# Fitting a nanobody to ribosomal protein uL29

How does a binder grip a helical surface that mixes charged and greasy side chains? This site on large ribosomal subunit protein uL29, from the FCB group, sets glutamates, an aspartate and an arginine among leucines and small polar residues. A partner must replace the water around those charges while fitting the hydrocarbon between them.

Target: MKATKPTELRELSVADLETRLEENRKSLRDMRFKKAVSGQLENPTALRVTRKEIARIETIITEKQGA

Starting nanobody: EVQLVESGGGLVQAGDSLRLSCTASGRTSLIYYVAWFRQAPGKEREFVSVIKLLDGNTDYADSVRGRFSISADSAKNTVYLQMNSLKPEDTAVYYCAVTLVGTSSGARRPEGYDHWGQGTQVTVSS

Backbone model:
């Protein structure tokens, strides 16, 4: 699994960042749902990297909007 | 910008294996999905396989499930498609494609991908 460089994320528009954020949020929901219904062991690294990506994108959106 | 180069295609016999490579250059850390599509003469471009680089999640078309395997080597910025038990029906030009932001139309649809390689020919003779 490969972490995204924050400098490259900052090059995306807010609209593109929001699209990517929603993709990651959906992915997180899907991982949690599969665990709840099937008892499948999740890849623990996948959860962590997805959460980190979400947090990073949220921070960058806030920076771009002047907060 | 992202550039993609496919390699590893060729002529093989039915039952053989091939490994295709897709090497990315440019702004590669943004790549979100990497997919393989294929197009046989006179047919539309068909989904083969996809990997999400962030978490390693994969998906396959039913026609290749169990025979093909997609993987990534992040250190080399390269995604592989291992094709085992090849059939004449697998004959096509294979393309890699990427999206940097994800896709509302789904990872299986070619309309969701922004950057495409030039393709590599795979021919499987009986």
């Amino acid at each position: 699994m490969k972490a995204t460089k924050p400098t490259e994320l900052r090059e995306l528009s807010v609209a593109d960042l929001e699209t990517r954020l929603e993709e990651n949020r959906k992915s997180l929901r899907d991982m949690r749902f599969k665990k709840a219904v099937s008892g499948q062991l999740e890849n623990p690294t996948a959860l962590r990297v997805t959460r980190k990506e979400i947090a990073r994108i949220e921070t960058i959106i806030t920076e771009k909007q002047g907060a | 910008e992202v550039q993609l180069v496919e390699s590893g295609g060729g002529l093989v016999q039915a039952g053989d294996s091939l490994r295709l490579s897709c090497t990315a250059s440019g702004r590669t850390s943004l790549i979100y999905y990497v997919a393989w599509f294929r197009q046989a003469p006179g047919k539309e471009r068909e989904f083969v396989s996809v990997i999400k680089l962030l978490d390693g999640n994969t998906d396959y078309a039913d026609s290749v499930r169990g025979r093909f395997s997609i993987s990534a080597d992040s250190a080399k910025n390269t995604v592989y498609l291992q094709m085992n038990s090849l059939k004449p029906e697998d004959t096509a030009v294979y393309y890699c494609a990427v999206t940097l932001v994800g896709t509302s139309s789904g990872a299986r649809r070619p309309e969701g991908y922004d950057h495409w390689g030039q393709g590599t020919q795979v021919t499987v003779s009986s």

All structures and binding outcomes here are computed predictions, not measurements. Numbering is sequential along each chain, with no antibody scheme. Mutations are always in the binder, and each round is made from and compared with the reference, the best design so far.

## Round 1: L53S

Problem: L53, in CDR2, grazes target M1 and K2. Does L53S enhance predicted binding?

Solution: No, it is essentially unaltered. Serine grazes the same residues, suggesting that leucine's bulk adds little. The reference stays.

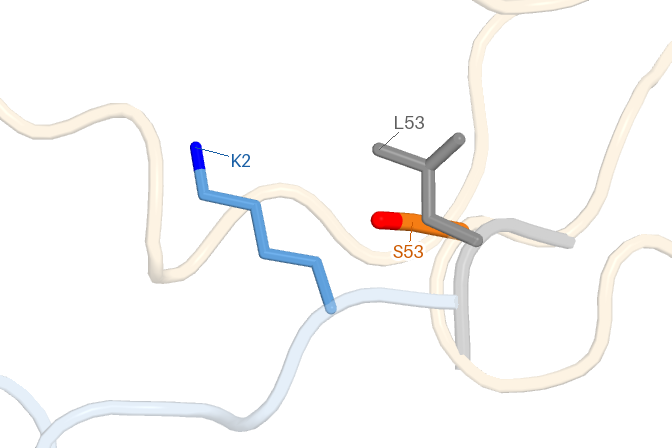
L53S near target K2, with the old side chain gray, the new one orange and target residues blue. Dashes in these pictures mark polar contacts in a single prediction; only those that persist from model to model count as bonds in the text.

## Round 2: V101A

Problem: V101, in CDR3, packs against target L12, D16 and T19. Evaluate the effect of V101A on affinity.

Solution: Predicted affinity increases, making this the reference. Alanine keeps only D16 of those partners but forms a backbone-to-backbone hydrogen bond with target R20, while binder Y33 gains packing on target E23. A smaller side chain may let the loop settle closer.

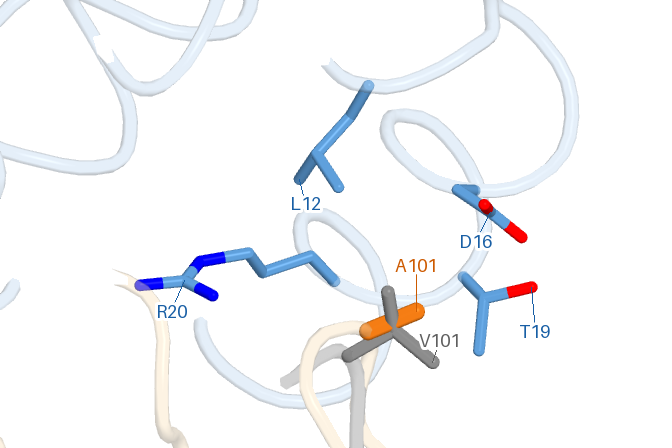
V101A with target L12, D16, T19 and R20.

## Round 3: K52R/L100M/G106D

Problem: K52 hydrogen-bonds to target S27, L100 has a backbone hydrogen bond with target R20, and G106 has no steady partner. Is K52R/L100M/G106D worse at binding than the reference?

Solution: Yes, it is predicted to be worse, and is dropped. R52 bonds to target N24, S27 and T50, M100 keeps the backbone bond, and D106 stays free. However, binder L30 loses target L9 and binder T103 loses its backbone bond with target E23, perhaps outweighing the gains.

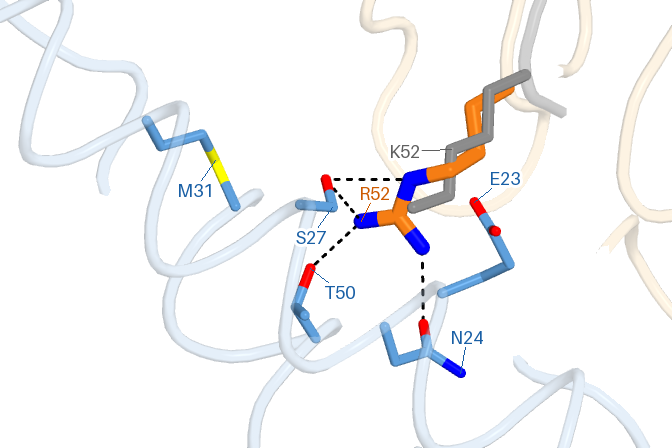
K52R with target E23, N24, S27, M31 and T50.

## Round 4: L30T/K52S/L100N

Problem: L30, in CDR1, packs against target E8, L9 and L12. Both it and L100 have backbone bonds with target R20, while K52 reaches target S27. Does L30T/K52S/L100N enhance binding?

Solution: No, predicted binding is greatly diminished, and no reliable pose emerges. Lost hydrocarbon and shorter reach are plausible causes that we cannot separate. The reference stands.

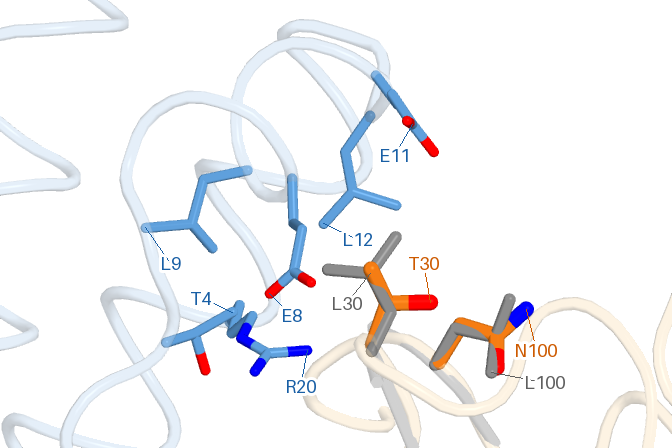
L30T/L100N overlaid on the earlier pose, with target T4, E8, L9, E11, L12 and R20.

## Round 5: S29R

Problem: S29, in CDR1, packs against and hydrogen-bonds to target E8. Evaluate the effect of S29R.

Solution: Predicted affinity decreases, so serine stays. Arginine could pair with glutamate, but the pose is too uncertain to explain the loss.

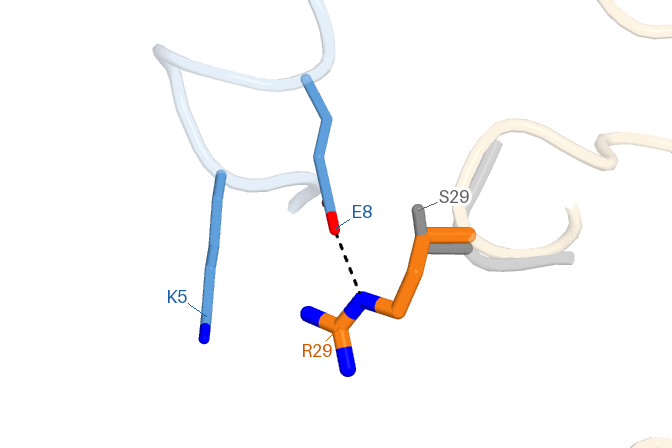
S29R with target K5 and E8.

## Round 6: L30R/A101K/S104A

Problem: L30 covers target E8, L9 and L12, A101 meets target D16 and R20, and S104 brushes target T19 and E23. Is L30R/A101K/S104A worse than the reference?

Solution: Yes, modelled binding is worse, and we discard it. The pose is uncertain, but long cationic side chains may fit poorly near target L12 and R20.

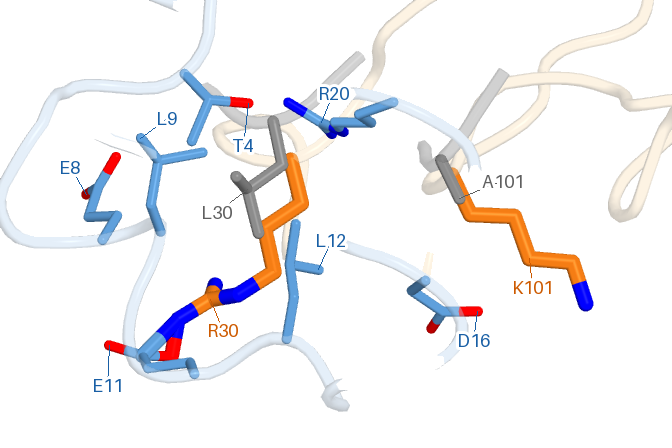
L30R/A101K with target T4, E8, L9, E11, L12, D16 and R20.

## Round 7: K52D/N57S/L100Y

Problem: K52 bonds to target S27, L100's backbone bonds to target R20, and N57 has no steady partner. Does K52D/N57S/L100Y enhance binding?

Solution: No, predicted binding falls sharply, leaving no dependable pose. Aspartate near target E23 could be repelled, though that mutation is not isolated. None is kept.

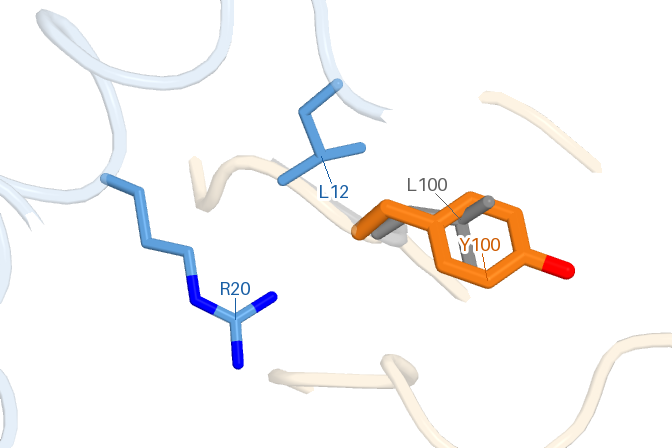
L100Y with target L12 and R20.

## Round 8: S104H

Problem: S104, in CDR3, only brushes target T19 and E23. Evaluate the effect of S104H.

Solution: There is no discernible effect on predicted affinity. Histidine packs against and hydrogen-bonds to target T19, perhaps merely repaying the cost of displacing water. The reference stays.

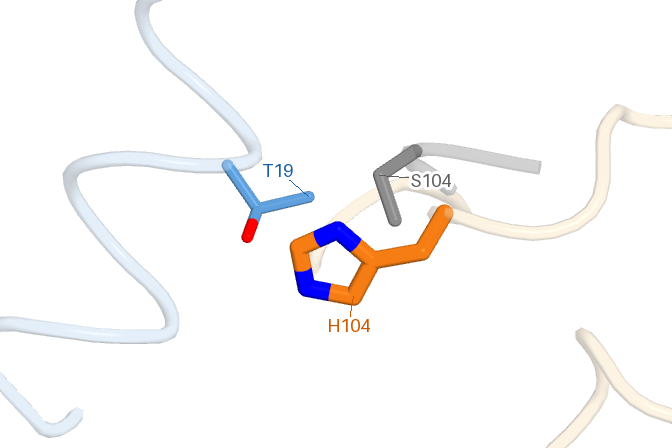
S104H with target T19.

## Round 9: K52S/D55F/A101N

Problem: K52 bonds to target S27, D55 rests on target A46, and A101 meets target D16 and R20. Is K52S/D55F/A101N worse than the reference?

Solution: Yes, it is predicted to be far worse, and is dropped. With no trustworthy pose, both lost reach at 52 and crowding at 55 or 101 remain possible.

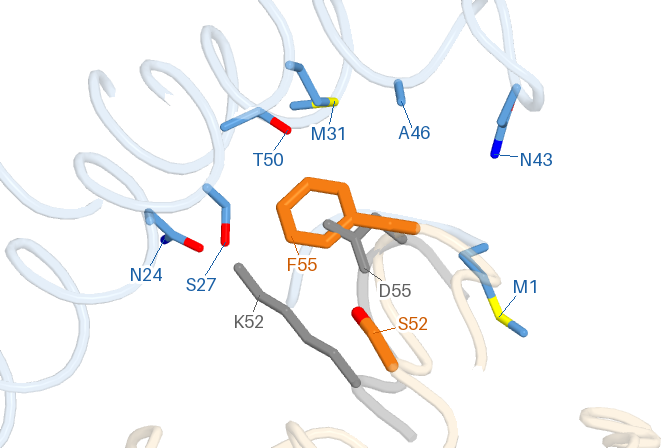
D55F/K52S with target M1, N24, S27, M31, N43, A46 and T50.

## Round 10: S29R/L100F/S104H

Problem: S29 bonds to target E8, L100's backbone bonds to target R20, and S104 skims target T19 and E23. Does S29R/L100F/S104H enhance binding?

Solution: Yes, predicted binding is enhanced, and this becomes the reference. R29 forms a salt bridge with target E8, F100 keeps the backbone bond, and H104 skims target E23. Binder Y32 gains a hydrogen bond and K52 a salt bridge to E23, although binder L30, Y32 and Y33 each lose some packing. Alone, S29R hurt and S104H was neutral, so the gain may come from L100F or from the combination.

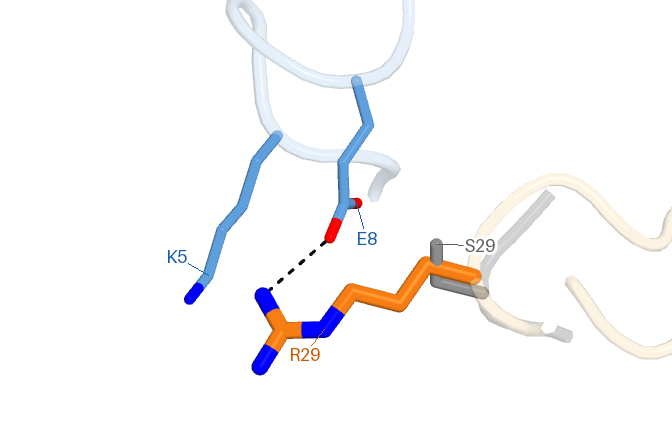
S29R with target K5 and E8.

## Round 11: N57S

Problem: N57, in CDR2, has no lasting target contact. Evaluate the effect of N57S.

Solution: Predicted affinity is about the same, probably because serine finds no partner either. We keep asparagine.

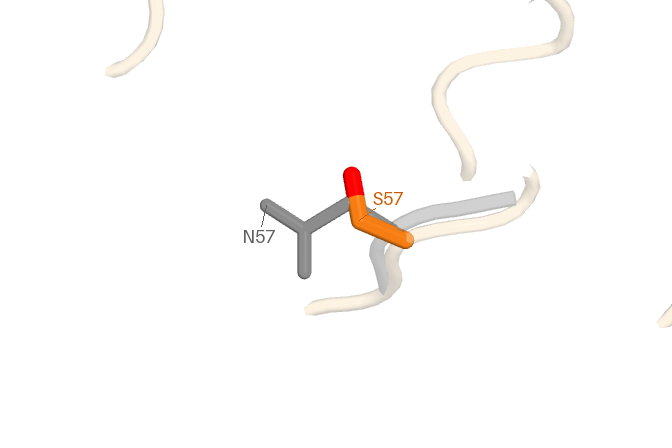
N57S, with no target residue close enough to draw.

## Round 12: R29K/I31A/L54T

Problem: R29 pairs with target E8, I31 grazes target R20, and L54 packs against target A3, V49 and E53. Is R29K/I31A/L54T worse than the reference?

Solution: Yes, computed binding is much worse, with no settled pose. Lysine preserves the charge, so lost hydrophobic bulk at 31 and 54 is a reasonable but unproven suspect. The reference stands.

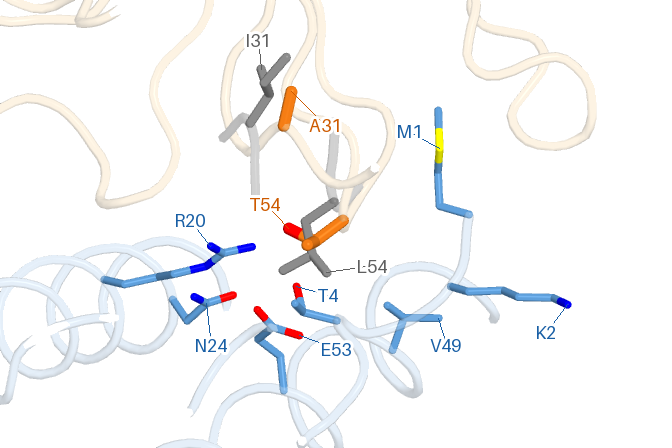
L54T/I31A with target M1, K2, T4, R20, N24, V49 and E53.

## Round 13: K52G

Problem: K52 now packs against target E23, forms a salt bridge with it and hydrogen-bonds to target N24. Does K52G enhance binding?

Solution: No, predicted binding is diminished, so lysine stays. Glycine makes no steady contact, binder Y32 loses its bond to target E23, and binder D55 leaves target A46. Regained packing by binder Y32 and Y33 apparently cannot replace lysine's reach and charge.

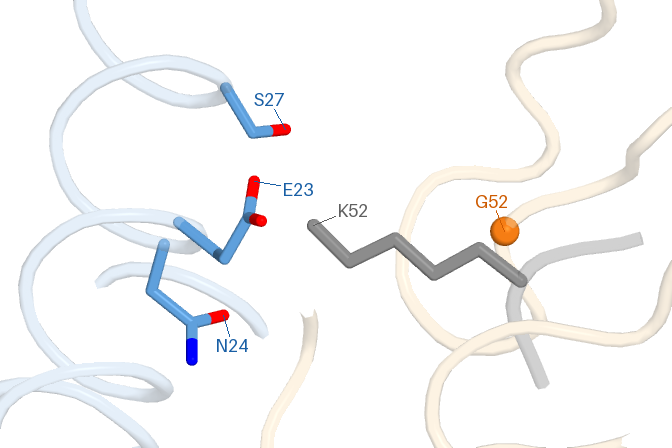
K52G with target E23, N24 and S27.

## Round 14: D114K

Problem: D114, in CDR3, makes no steady contact with the target. Evaluate the effect of D114K.

Solution: Predicted affinity increases greatly, giving a new reference. K114 has no steady target partner either. Elsewhere, binder R29 gains a backbone bond with target T4, Y32 packs on target N24, and K52 bonds to target S27, while Y32 and K52 give up bonds to target E23. These shifts hardly explain so large a gain. The charge reversal may reshape the loop or suit the acidic site from a distance.

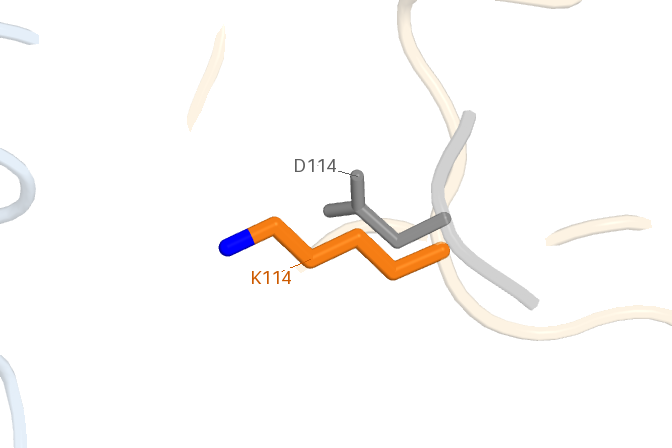
D114K, with no target residue near enough to show.

## Round 15: L30W/Y32D/D55T

Problem: L30 packs against target E8, E11 and L12. Y32 lies on target R20, E23 and N24, hydrogen-bonding to the last, and D55 touches target A46. Is L30W/Y32D/D55T worse than the reference?

Solution: Yes, it is predicted to be far worse, and is discarded. No reliable pose forms. Tryptophan may crowd the patch, while aspartate removes a ring and brings negative charge toward target E23.

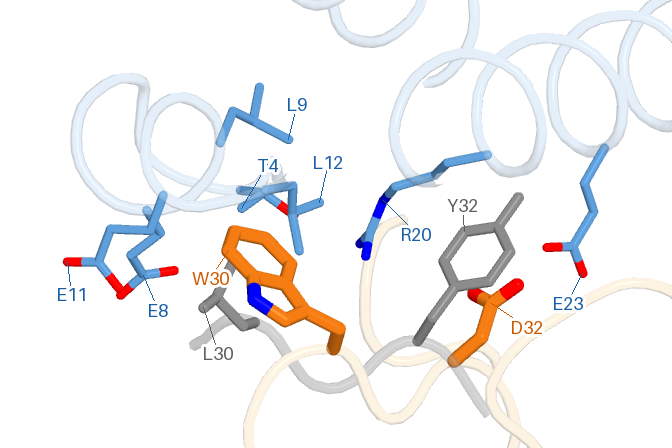
L30W/Y32D with target T4, E8, L9, E11, L12, R20 and E23.

## Round 16: R29S/K52D/T103W

Problem: R29 holds target T4 and E8, K52 bonds to target S27, and T103 grazes target T19 and E23. Does R29S/K52D/T103W enhance binding?

Solution: No, predicted binding drops steeply, and the pose is unresolved. Losing two positive charges at an acidic site could be responsible, as could tryptophan's bulk. The reference stays.

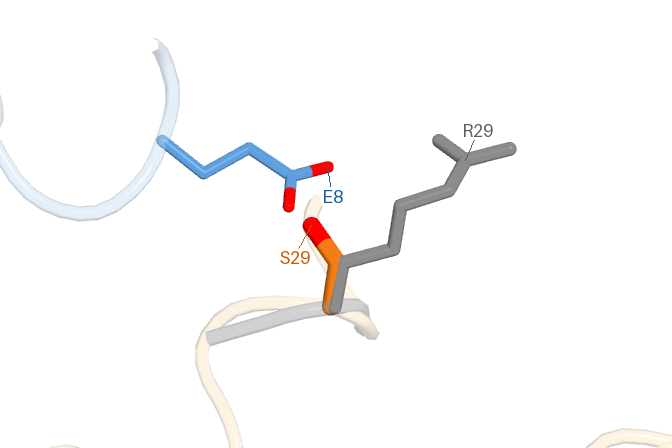
R29S overlaid on the earlier pose, with target E8.

## Round 17: H104F

Problem: H104 now has a backbone hydrogen bond with target E23. Evaluate the effect of H104F.

Solution: Predicted affinity decreases sharply, so histidine stays. Phenylalanine merely grazes target E23. Binder Y32 and K52 regain bonds to E23 but lose, respectively, packing on target N24 and the bond to target S27. A nonpolar ring beside glutamate may displace the loop.

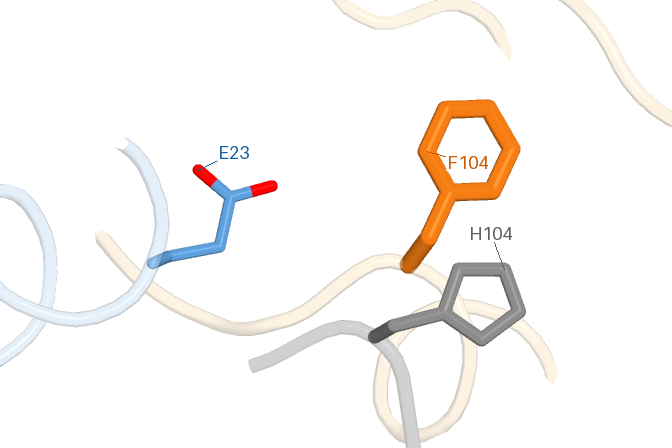
H104F with target E23.

## What this target wants

The best design comes from round 14 and carries S29R/L100F/A101 with H104 and K114, that is, five mutations including V101A, S104H and D114K. It has a confidently modelled interface and is predicted to bind far better than the start.

Final nanobody: EVQLVESGGGLVQAGDSLRLSCTASGRTRLIYYVAWFRQAPGKEREFVSVIKLLDGNTDYADSVRGRFSISADSAKNTVYLQMNSLKPEDTAVYYCAVTFAGTHSGARRPEGYKHWGQGTQVTVSS

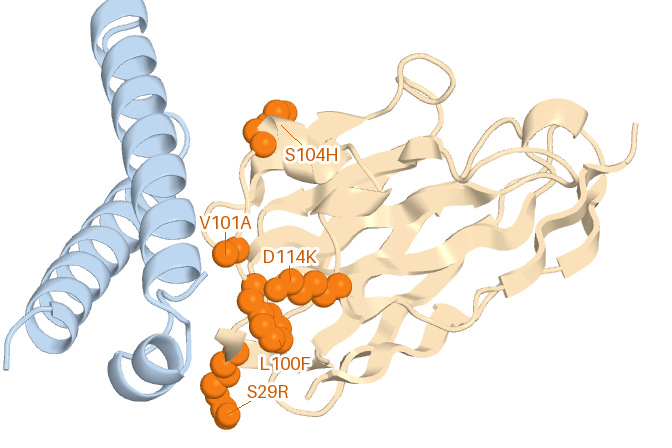
The final complex, with the target pale blue, the binder pale orange and mutated side chains as orange spheres.

The predictions favor positive charge facing the acids: binder R27 pairs with target E11 and R29 with target E8, although S29R succeeds only in combination. Binder L30 and F100 cover target L12, and L54 covers target A3 and V49. Binder Y32 and Y33 supply hydrogen-bonding rings at target N24 and E23.

They also favor a small residue at binder 101 beside target D16, lysine at 52 reaching target S27, polar histidine at 104 beside target E23, and lysine at 114 despite its lack of contact. Positions 53 and 57 tolerate serine.

The modelled results argue against glycine at 52 and phenylalanine at 104. Less certainly, since the mutations come in groups, they discourage aspartate near target E23 and replacing the leucines at 30 and 54.